Student: The target is a bacterial riboflavin kinase: MQTVTGIITPHRGRGTRLGVPTINLPAPADIPDGVYAGYVQHQSNRYPAAVFVGAAITFGEQDRQIEAHIIDQTITLTGAVTIDLIKCIRPNQRFPNSEQLQQQMQSDIRVIKQCLQELSQNN

The starting nanobody, numbered sequentially along its chain, is: QVKLQQSGGGLVQPGGSLRLSCAASESISRPHVMGWYRQAPGNQRELVATISSGGRIKYADSVKGRFTISRDNAKNTVYLQMNNLEPGDTAVYYCNLVVYALAGLSYEYWGQGTQVTVSS

Computed backbone of the complex, before any changes:
Amino acid sequence: MQTVTGIITPHRGRGTRLGVPTINLPAPADIPDGVYAGYVQHQSNRYPAAVFVGAAITFGEQDRQIEAHIIDQTITLTGAVTIDLIKCIRPNQRFPNSEQLQQQMQSDIRVIKQCLQELSQNN
Amino acid sequence: QVKLQQSGGGLVQPGGSLRLSCAASESISRPHVMGWYRQAPGNQRELVATISSGGRIKYADSVKGRFTISRDNAKNTVYLQMNNLEPGDTAVYYCNLVVYALAGLSYEYWGQGTQVTVSS
């Protein structure tokens, strides 16, 4: 398990990515690119999340980012957060169209939910 | 569903110039990178030049100073001005568009390819 801590400011209101708000932080060099099952910790709450690590375009520059999507909630968080990366469920990939990317992300959320449920049952 | 329509290319003598165009079928509001790759027979496809939605430009070392990439946002079109062409520039040139949805998650489109031949 790896953790990343950062501070978030209000994002662009509505979550236009995946239809929900996302949390963006710079990705440390020692965290491999990929799609992870994880959690977002904020204050005393811990939310299941899909965590994306890889290249992004920010402020006109291509940098490595961690983008966390809280599963099944439309909550907007501000202030200090901690992102727990529990398990990499697949490597990143480039898709031939936006529809296939969206289908894969829906499958990723299902896999992540099952992964986190199984891990919590074994603990 | 974005389509990339390429135009330009052809046969030119060494030292000559060509301009390639690549028009996207719709405007792209997401962060993205458009550019040109080329592939000569027997070789792998290689980067030539890219321009990001934020305006950042990259060139392959082999074309710096000779090629210029630009875009016309109103026409959803990128251009590659190729000057002082050399026989080593002979290749099929492919337009590429990469759209970024999330960190590490992207989708891409390719143009149909345009032959550029530089020979005496």
């Amino acid at each position: 398990m790896q953790t990343v801590t950062g501070i978030i400011t209000p994002h662009r209101g509505r979550g236009t990515r995946l239809g929900v708000p996302t949390i963006n932080l710079p990705a440390p060099a020692d965290i491999p690119d990929g799609v992870y099952a994880g959690y977002v910790q904020h204050q005393s709450n811990r939310y299941p999340a899909a965590v994306f690590v890889g290249a992004a375009i920010t402020f006109g520059e291509q940098d490595r980012q961690i983008e966390a999507h809280i599963i099944d909630q439309t909550i907007t968080l501000t202030g200090a957060v901690t992102i727990d990366l529990i398990k990499c469920i697949r490597p990143n990939q480039r898709f031939p169209n936006s529809e296939q990317l969206q289908q894969q992300m829906q499958s990723d959320i299902r896999v992540i939910k099952q992964c986190l449920q199984e891990l919590s049952q074994n603990n | 569903q974005v389509k990339l329509q390429q135009s330009g290319g052809g046969l030119v003598q060494p030292g000559g110039s060509l301009r390639l165009s690549c028009a996207a079928s719709e405007s792209i509001s997401r962060p993205h990178v458009m550019g040109w790759y080329r592939q000569a027979p027997g070789n792998q496809r290689e980067l030539v030049a890219t321009i990001s939605s934020g305006g950042r430009i990259k060139y392959a070392d082999s074309v710096k100073g000779r090629f210029t990439i630009s875009r016309d946002n109103a026409k959803n079109t990128v251009y590659l001005q190729m000057n002082n062409l050399e026989p080593g520039d002979t290749a099929v040139y492919y337009c590429n568009l990469v759209v970024y949805a999330l960190a590490g998650l992207s989708y891409e489109y390719w143009g149909q390819g345009t032959q550029v031949t530089v020979s005496s």

All structures and binding effects discussed here are predicted, not measured.

What happens with the binder replacements G54R in CDR2 and L105Q in CDR3?

Tutor: Binder G54 only grazes target G60, while L105 rests against target F52 and M105. The mutant outperforms the start in silico and becomes the current lead. R54 lies along target I57, T58 and F59, and Q105 keeps the F52 contact while hydrogen bonding to target R90 and N92. Longer reach and an amide suited to polar neighbors may both help.

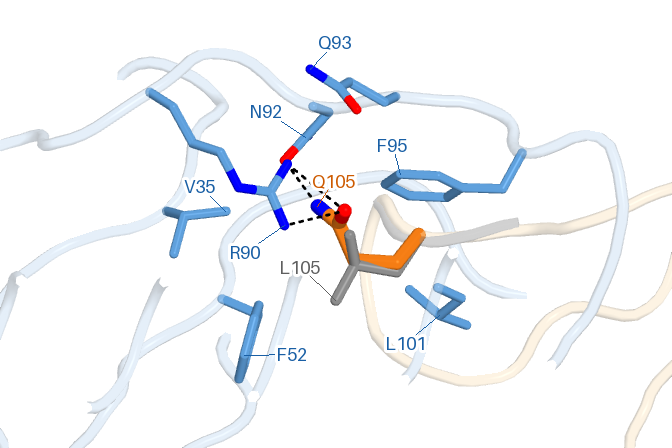
L105Q near target F52, R90 and N92, with the old side chain gray, the new one orange and target residues blue. Here and below, any dashes link polar atoms that lie close in one sampled model; the text goes by what most predictions agree on, which may be fewer bonds.

Student: What about Y100Q and A103M, both in CDR3?

Tutor: Y100 touches target I57 and hydrogen bonds to Q62. A103 contacts target F52 and Q65, and its backbone bonds to E67. The pair is computed to be favorable, so both join the lead. Q100 meets target A56 and bonds to the I57 backbone, while M103 adds target G54, A55 and A56 to alanine's contacts. The flexible methionine plausibly fills space that alanine leaves empty.

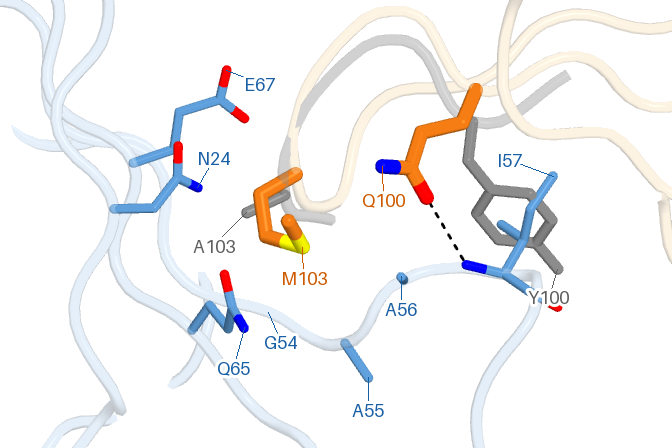
A103M and Y100Q among target G54, A55, A56, I57, Q65 and E67.

Student: And if that lead takes Q100E and A101Y?

Tutor: Q100 has those contacts with target A56 and I57, and binder A101 touches target L101. This mutant is predicted to be neutral, leaving the lead unchanged. E100 keeps the I57 hydrogen bond and forms a salt bridge with target R14. Y101 stays against L101, and its backbone bonds to target R17. The contacts do not explain why these additions bring no gain.

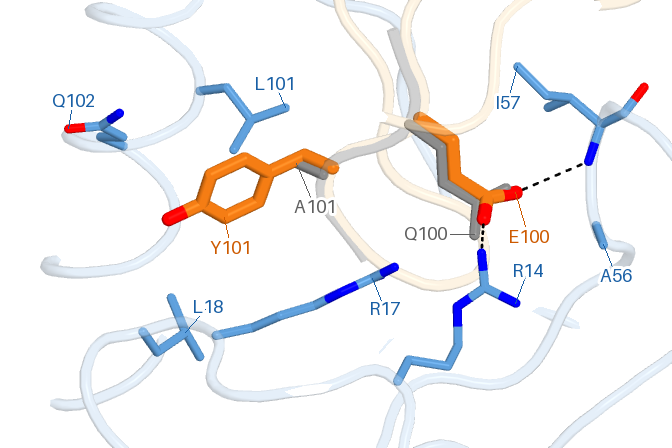
Q100E and A101Y near target R14, R17, I57 and L101.

Student: How does S53L with L102F fare?

Tutor: S53 in CDR2 just brushes target T58, and L102 in CDR3 sits against target F52, E67, H69 and M105. In silico the mutant is level with the current lead, which stays. L53 finds no lasting partner, and F102 keeps leucine's contacts except H69. The ring seems to fit without adding anything.

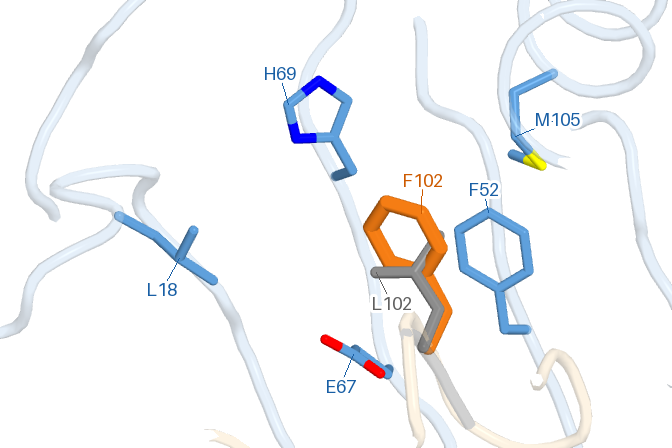
L102F beside target F52, E67, H69 and M105.

Student: Suppose S52D in CDR2 accompanies A101Y.

Tutor: Binder S52 rests on target T58, and A101 on target L101. The predicted effect is neutral, so neither is kept. D52 and Y101 touch those same residues, suggesting that the added charge and bulk find little to engage.

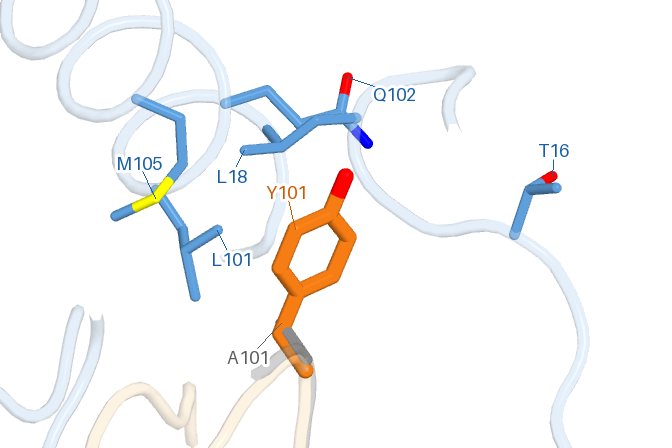
A101Y near target L18, L101 and M105.

Student: What do Y107F and Y109I do, late in CDR3?

Tutor: Y107 lies against target F95, N97 and S98, while Y109 hardly reaches S98. The computed result is essentially unchanged, and the lead stands. F107 keeps tyrosine's partners and adds target L101, whereas I109 makes no persistent contact. The ring at 107 probably matters more than its hydroxyl.

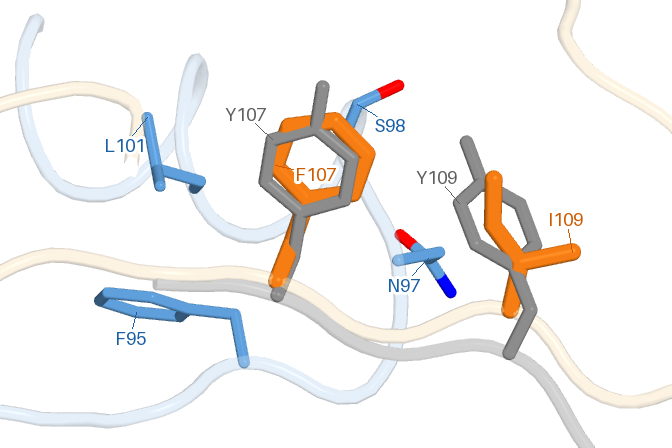
Y107F and Y109I near target F95, N97, S98 and L101.

Student: What about R56S in CDR2 with M103A?

Tutor: R56 skims target T58 and F59. M103 spans target F52, G54 to A56, Q65 and E67. The mutant underperforms the current lead in silico and is dropped. S56 remains marginal, while A103 keeps only F52, Q65 and the backbone bond to E67. Lost methionine packing is the likelier cause, though the serine may contribute.

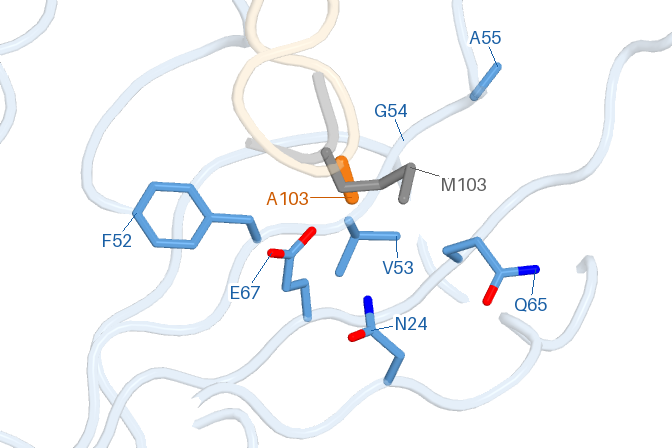
M103A among target F52, G54, A55, Q65 and E67.

Student: And Q100E paired with Y107W?

Tutor: Q100 touches target A56 and bonds to the I57 backbone, and Y107 contacts target F95, N97 and S98. This combination is predicted to be beneficial and becomes the current lead. E100 keeps the I57 bond and forms a salt bridge with target R17, while W107 has the same partners as tyrosine. Binder S52 also gains a hydrogen bond to the target T58 backbone. Charge pairing and a broader ring could each help, but Q100E brought no gain alongside A101Y, so the glutamate cannot simply take the credit.

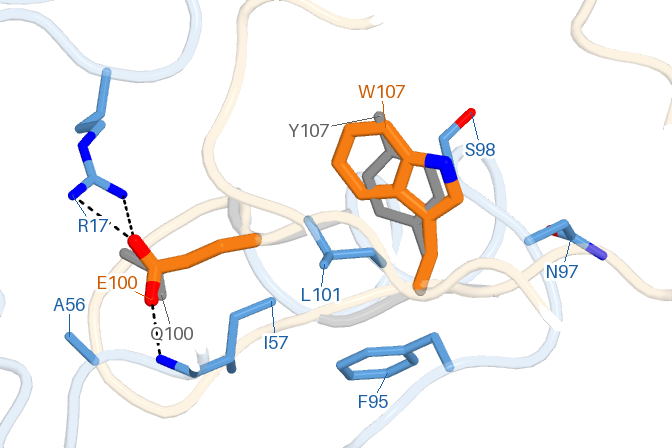
Y107W and Q100E near target R17, I57, F95, N97 and S98.

Student: How does this lead respond to S52D and K58N in CDR2?

Tutor: S52 now both touches and hydrogen bonds to target T58, while binder K58 has no stable partner. The mutant is computed to be unfavorable and is set aside. D52 still touches T58 but loses the bond, and N58 stays unengaged. A charged aspartate cannot donate a hydrogen bond as serine can, which might explain why S52D was tolerated before that bond appeared. An effect of K58N remains possible.

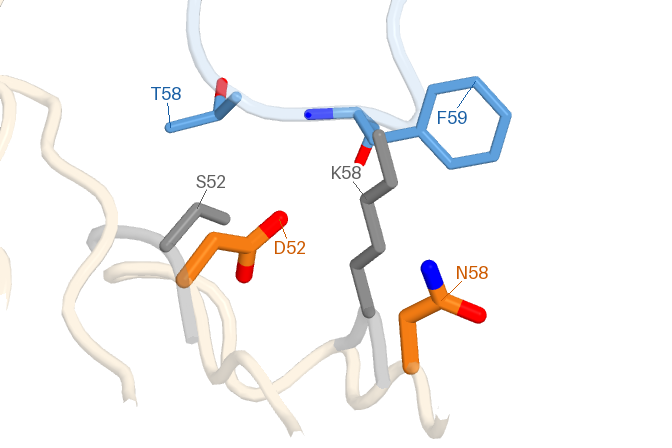
S52D and K58N near target T58 and F59.

Student: What if R56G comes with M103A?

Tutor: In the current lead, R56 rests on target F59, and M103 contacts target F52, G54, A56, Q65 and E67. The prediction is deleterious, so both residues stay as they are. G56 has no lasting contact, and A103 loses target G54 and A56 and the packing against E67, though its backbone bond survives. Either loss of side-chain surface could be responsible.

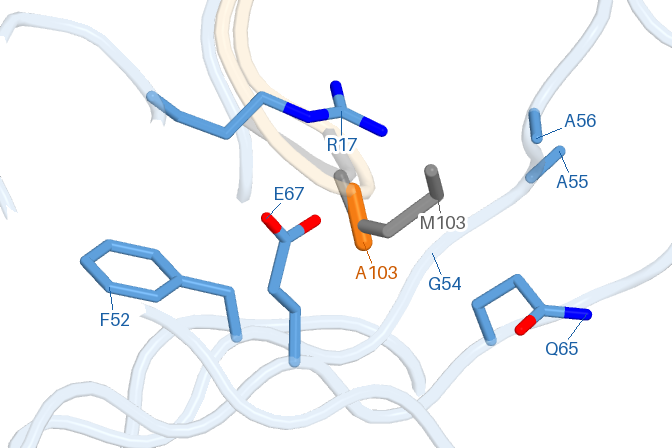
M103A beside target F52, G54, A56, Q65 and E67.

Student: What comes of A101Y with L102K?

Tutor: A101 touches target L18 and L101, and its backbone bonds to R17. L102 contacts target R17, F52, E67 and M105. This mutant is predicted to be neutral and is not adopted. Y101 lies against target L101 and M105, and K102 keeps F52 while forming a salt bridge with E67. However, the bridge from binder E100 to target R17 disappears, so gains and losses may cancel.

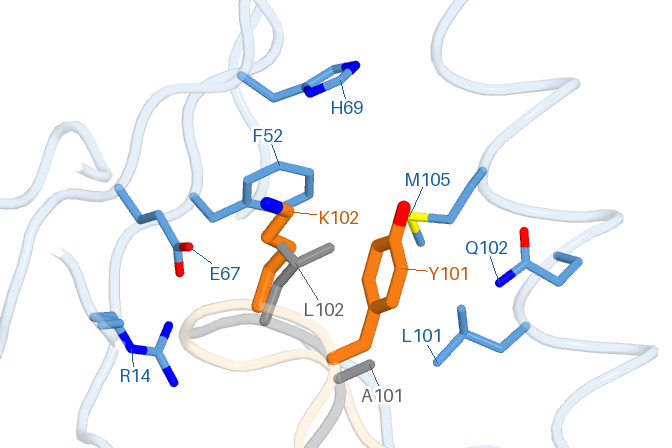
L102K and A101Y near target F52, E67, L101 and M105.

Student: And S52D together with M103A?

Tutor: S52 bonds to the target T58 backbone, and M103 covers the patch around target F52, G54 and A56. The pair underperforms in silico, and the lead holds. D52 leaves T58 and only grazes target I57, while A103 retains just Q65 and the E67 backbone bond. M103A has now fared worse with several different partners, which suggests that methionine's bulk matters.

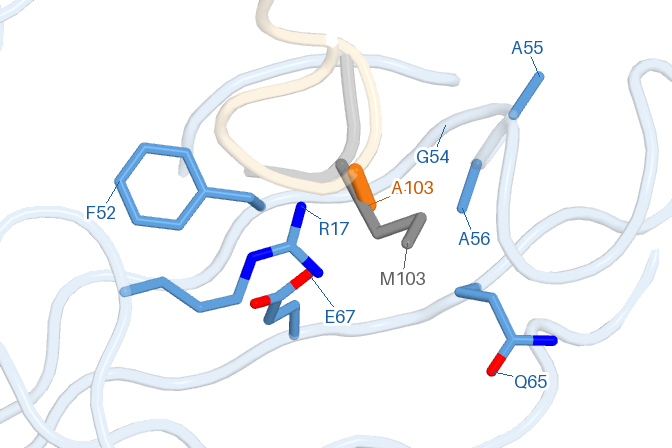
M103A near target F52, G54, A56, Q65 and E67.

Student: What about E100Y and W107Y, restoring the starting tyrosines?

Tutor: E100 pairs with target R17 and bonds to the I57 backbone, and W107 lies on target F95, N97 and S98. The mutant is computed to be strongly unfavorable and is discarded. Y100 merely touches I57, and binder S52 loses target T58. Y107 keeps tryptophan's partners and adds target L101. That points toward the lost polar contacts at 100, although the replacements are not separated.

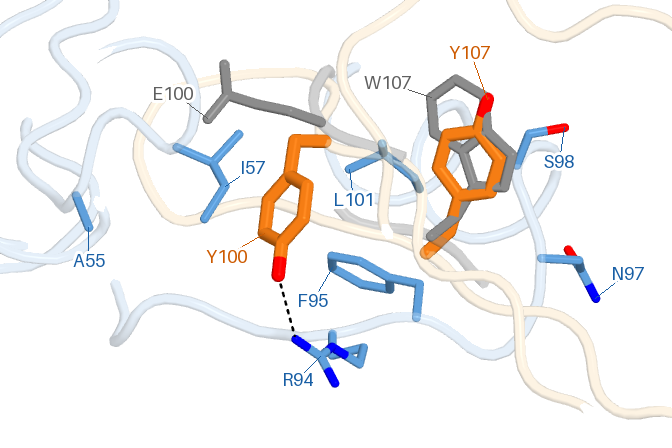
W107Y and E100Y near target I57, F95, N97, S98 and L101.

Student: How do S53A and G104A compare with the current lead?

Tutor: S53 is at the fringe of target T58, and G104 in CDR3 makes a backbone hydrogen bond with target Q93. Together they are predicted to be markedly deleterious, and neither is kept. A53 has no stable contact. A104 presses against target G54 and N92 and loses the Q93 bond, while binder S52 and R54 lose T58. Even a methyl group may crowd this spot and shift the loops.

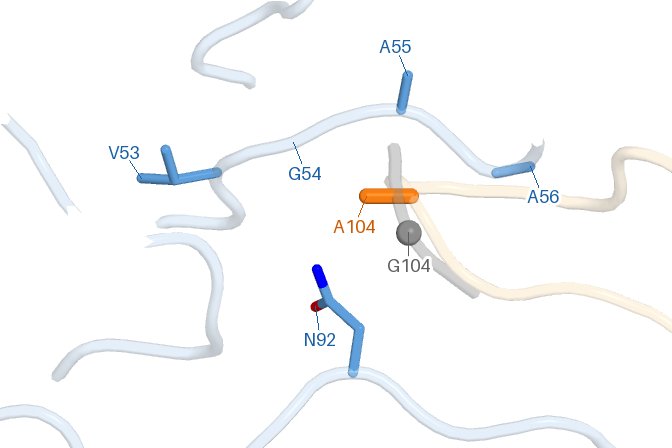
G104A near target G54, A55 and N92.

Student: And G104A with S106F?

Tutor: G104 bonds to the target Q93 backbone, and S106 to the backbones of both Q93 and F95. This mutant underperforms by a wide margin in silico, so the lead is retained. A104 again meets target G54 and N92. F106 contacts target I57 and R94 and keeps the F95 bond, but both positions lose Q93, and binder E100 loses its salt bridge with target R17. G104A is shared by both of these large setbacks, making it the main suspect, though it is never tried alone.

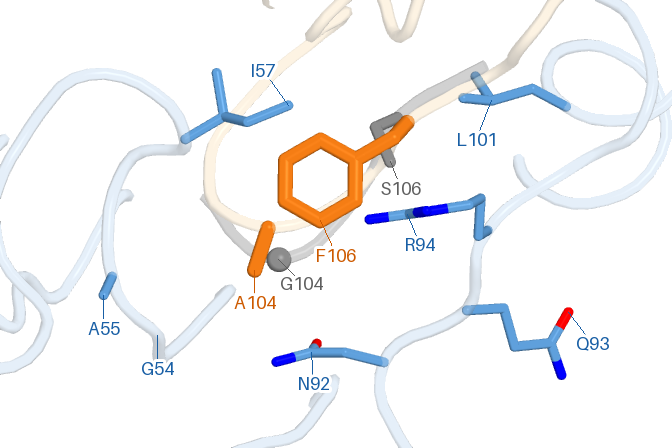
S106F and G104A near target G54, I57, N92, Q93 and R94.

Student: Which design is best overall?

Tutor: The lead carrying G54R, Y100E, A103M, L105Q and Y107W. It far outperforms the start in silico, with a confidently predicted interface.

Its sequence is: QVKLQQSGGGLVQPGGSLRLSCAASESISRPHVMGWYRQAPGNQRELVATISSRGRIKYADSVKGRFTISRDNAKNTVYLQMNNLEPGDTAVYYCNLVVEALMGQSWEYWGQGTQVTVSS

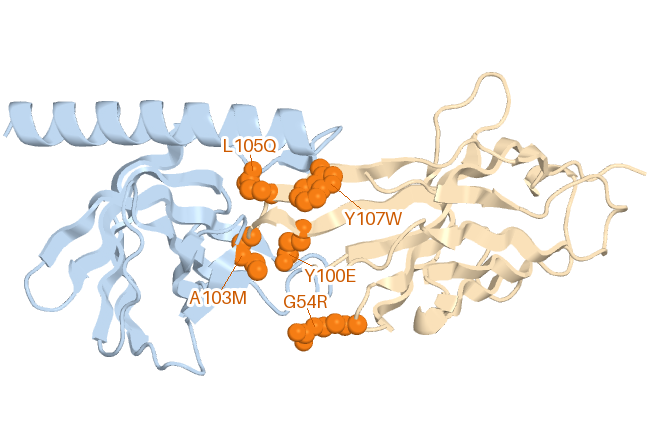
The whole final complex, with the target pale blue, the binder pale orange and side chains that differ from the start as orange spheres.

Student: So what does this target want from a binder?

Tutor: The predictions favor an interface carried by CDR3. They prefer glutamate at binder position 100, reaching target R17 and the I57 backbone, and a long nonpolar side chain like methionine at 103, by target F52, G54 and A56. Glycine at 104 and serine at 106 go with backbone pairing to target Q93 and F95. Glutamine at 105 suits target R90 and N92, and an aromatic ring at 107, tryptophan in the best design, covers target F95, N97 and S98. In CDR2, S52, R54 and R56 add support along target T58 and F59.

Binder positions 101, 102 and 109 appear tolerant, with no predicted gain from the alternatives tried. The predictions argue against adding a side chain at 104, shrinking 103, restoring both tyrosines, or placing aspartate at 52 once serine bonds to target T58. Because every mutant combines replacements, each single-position preference remains an inference.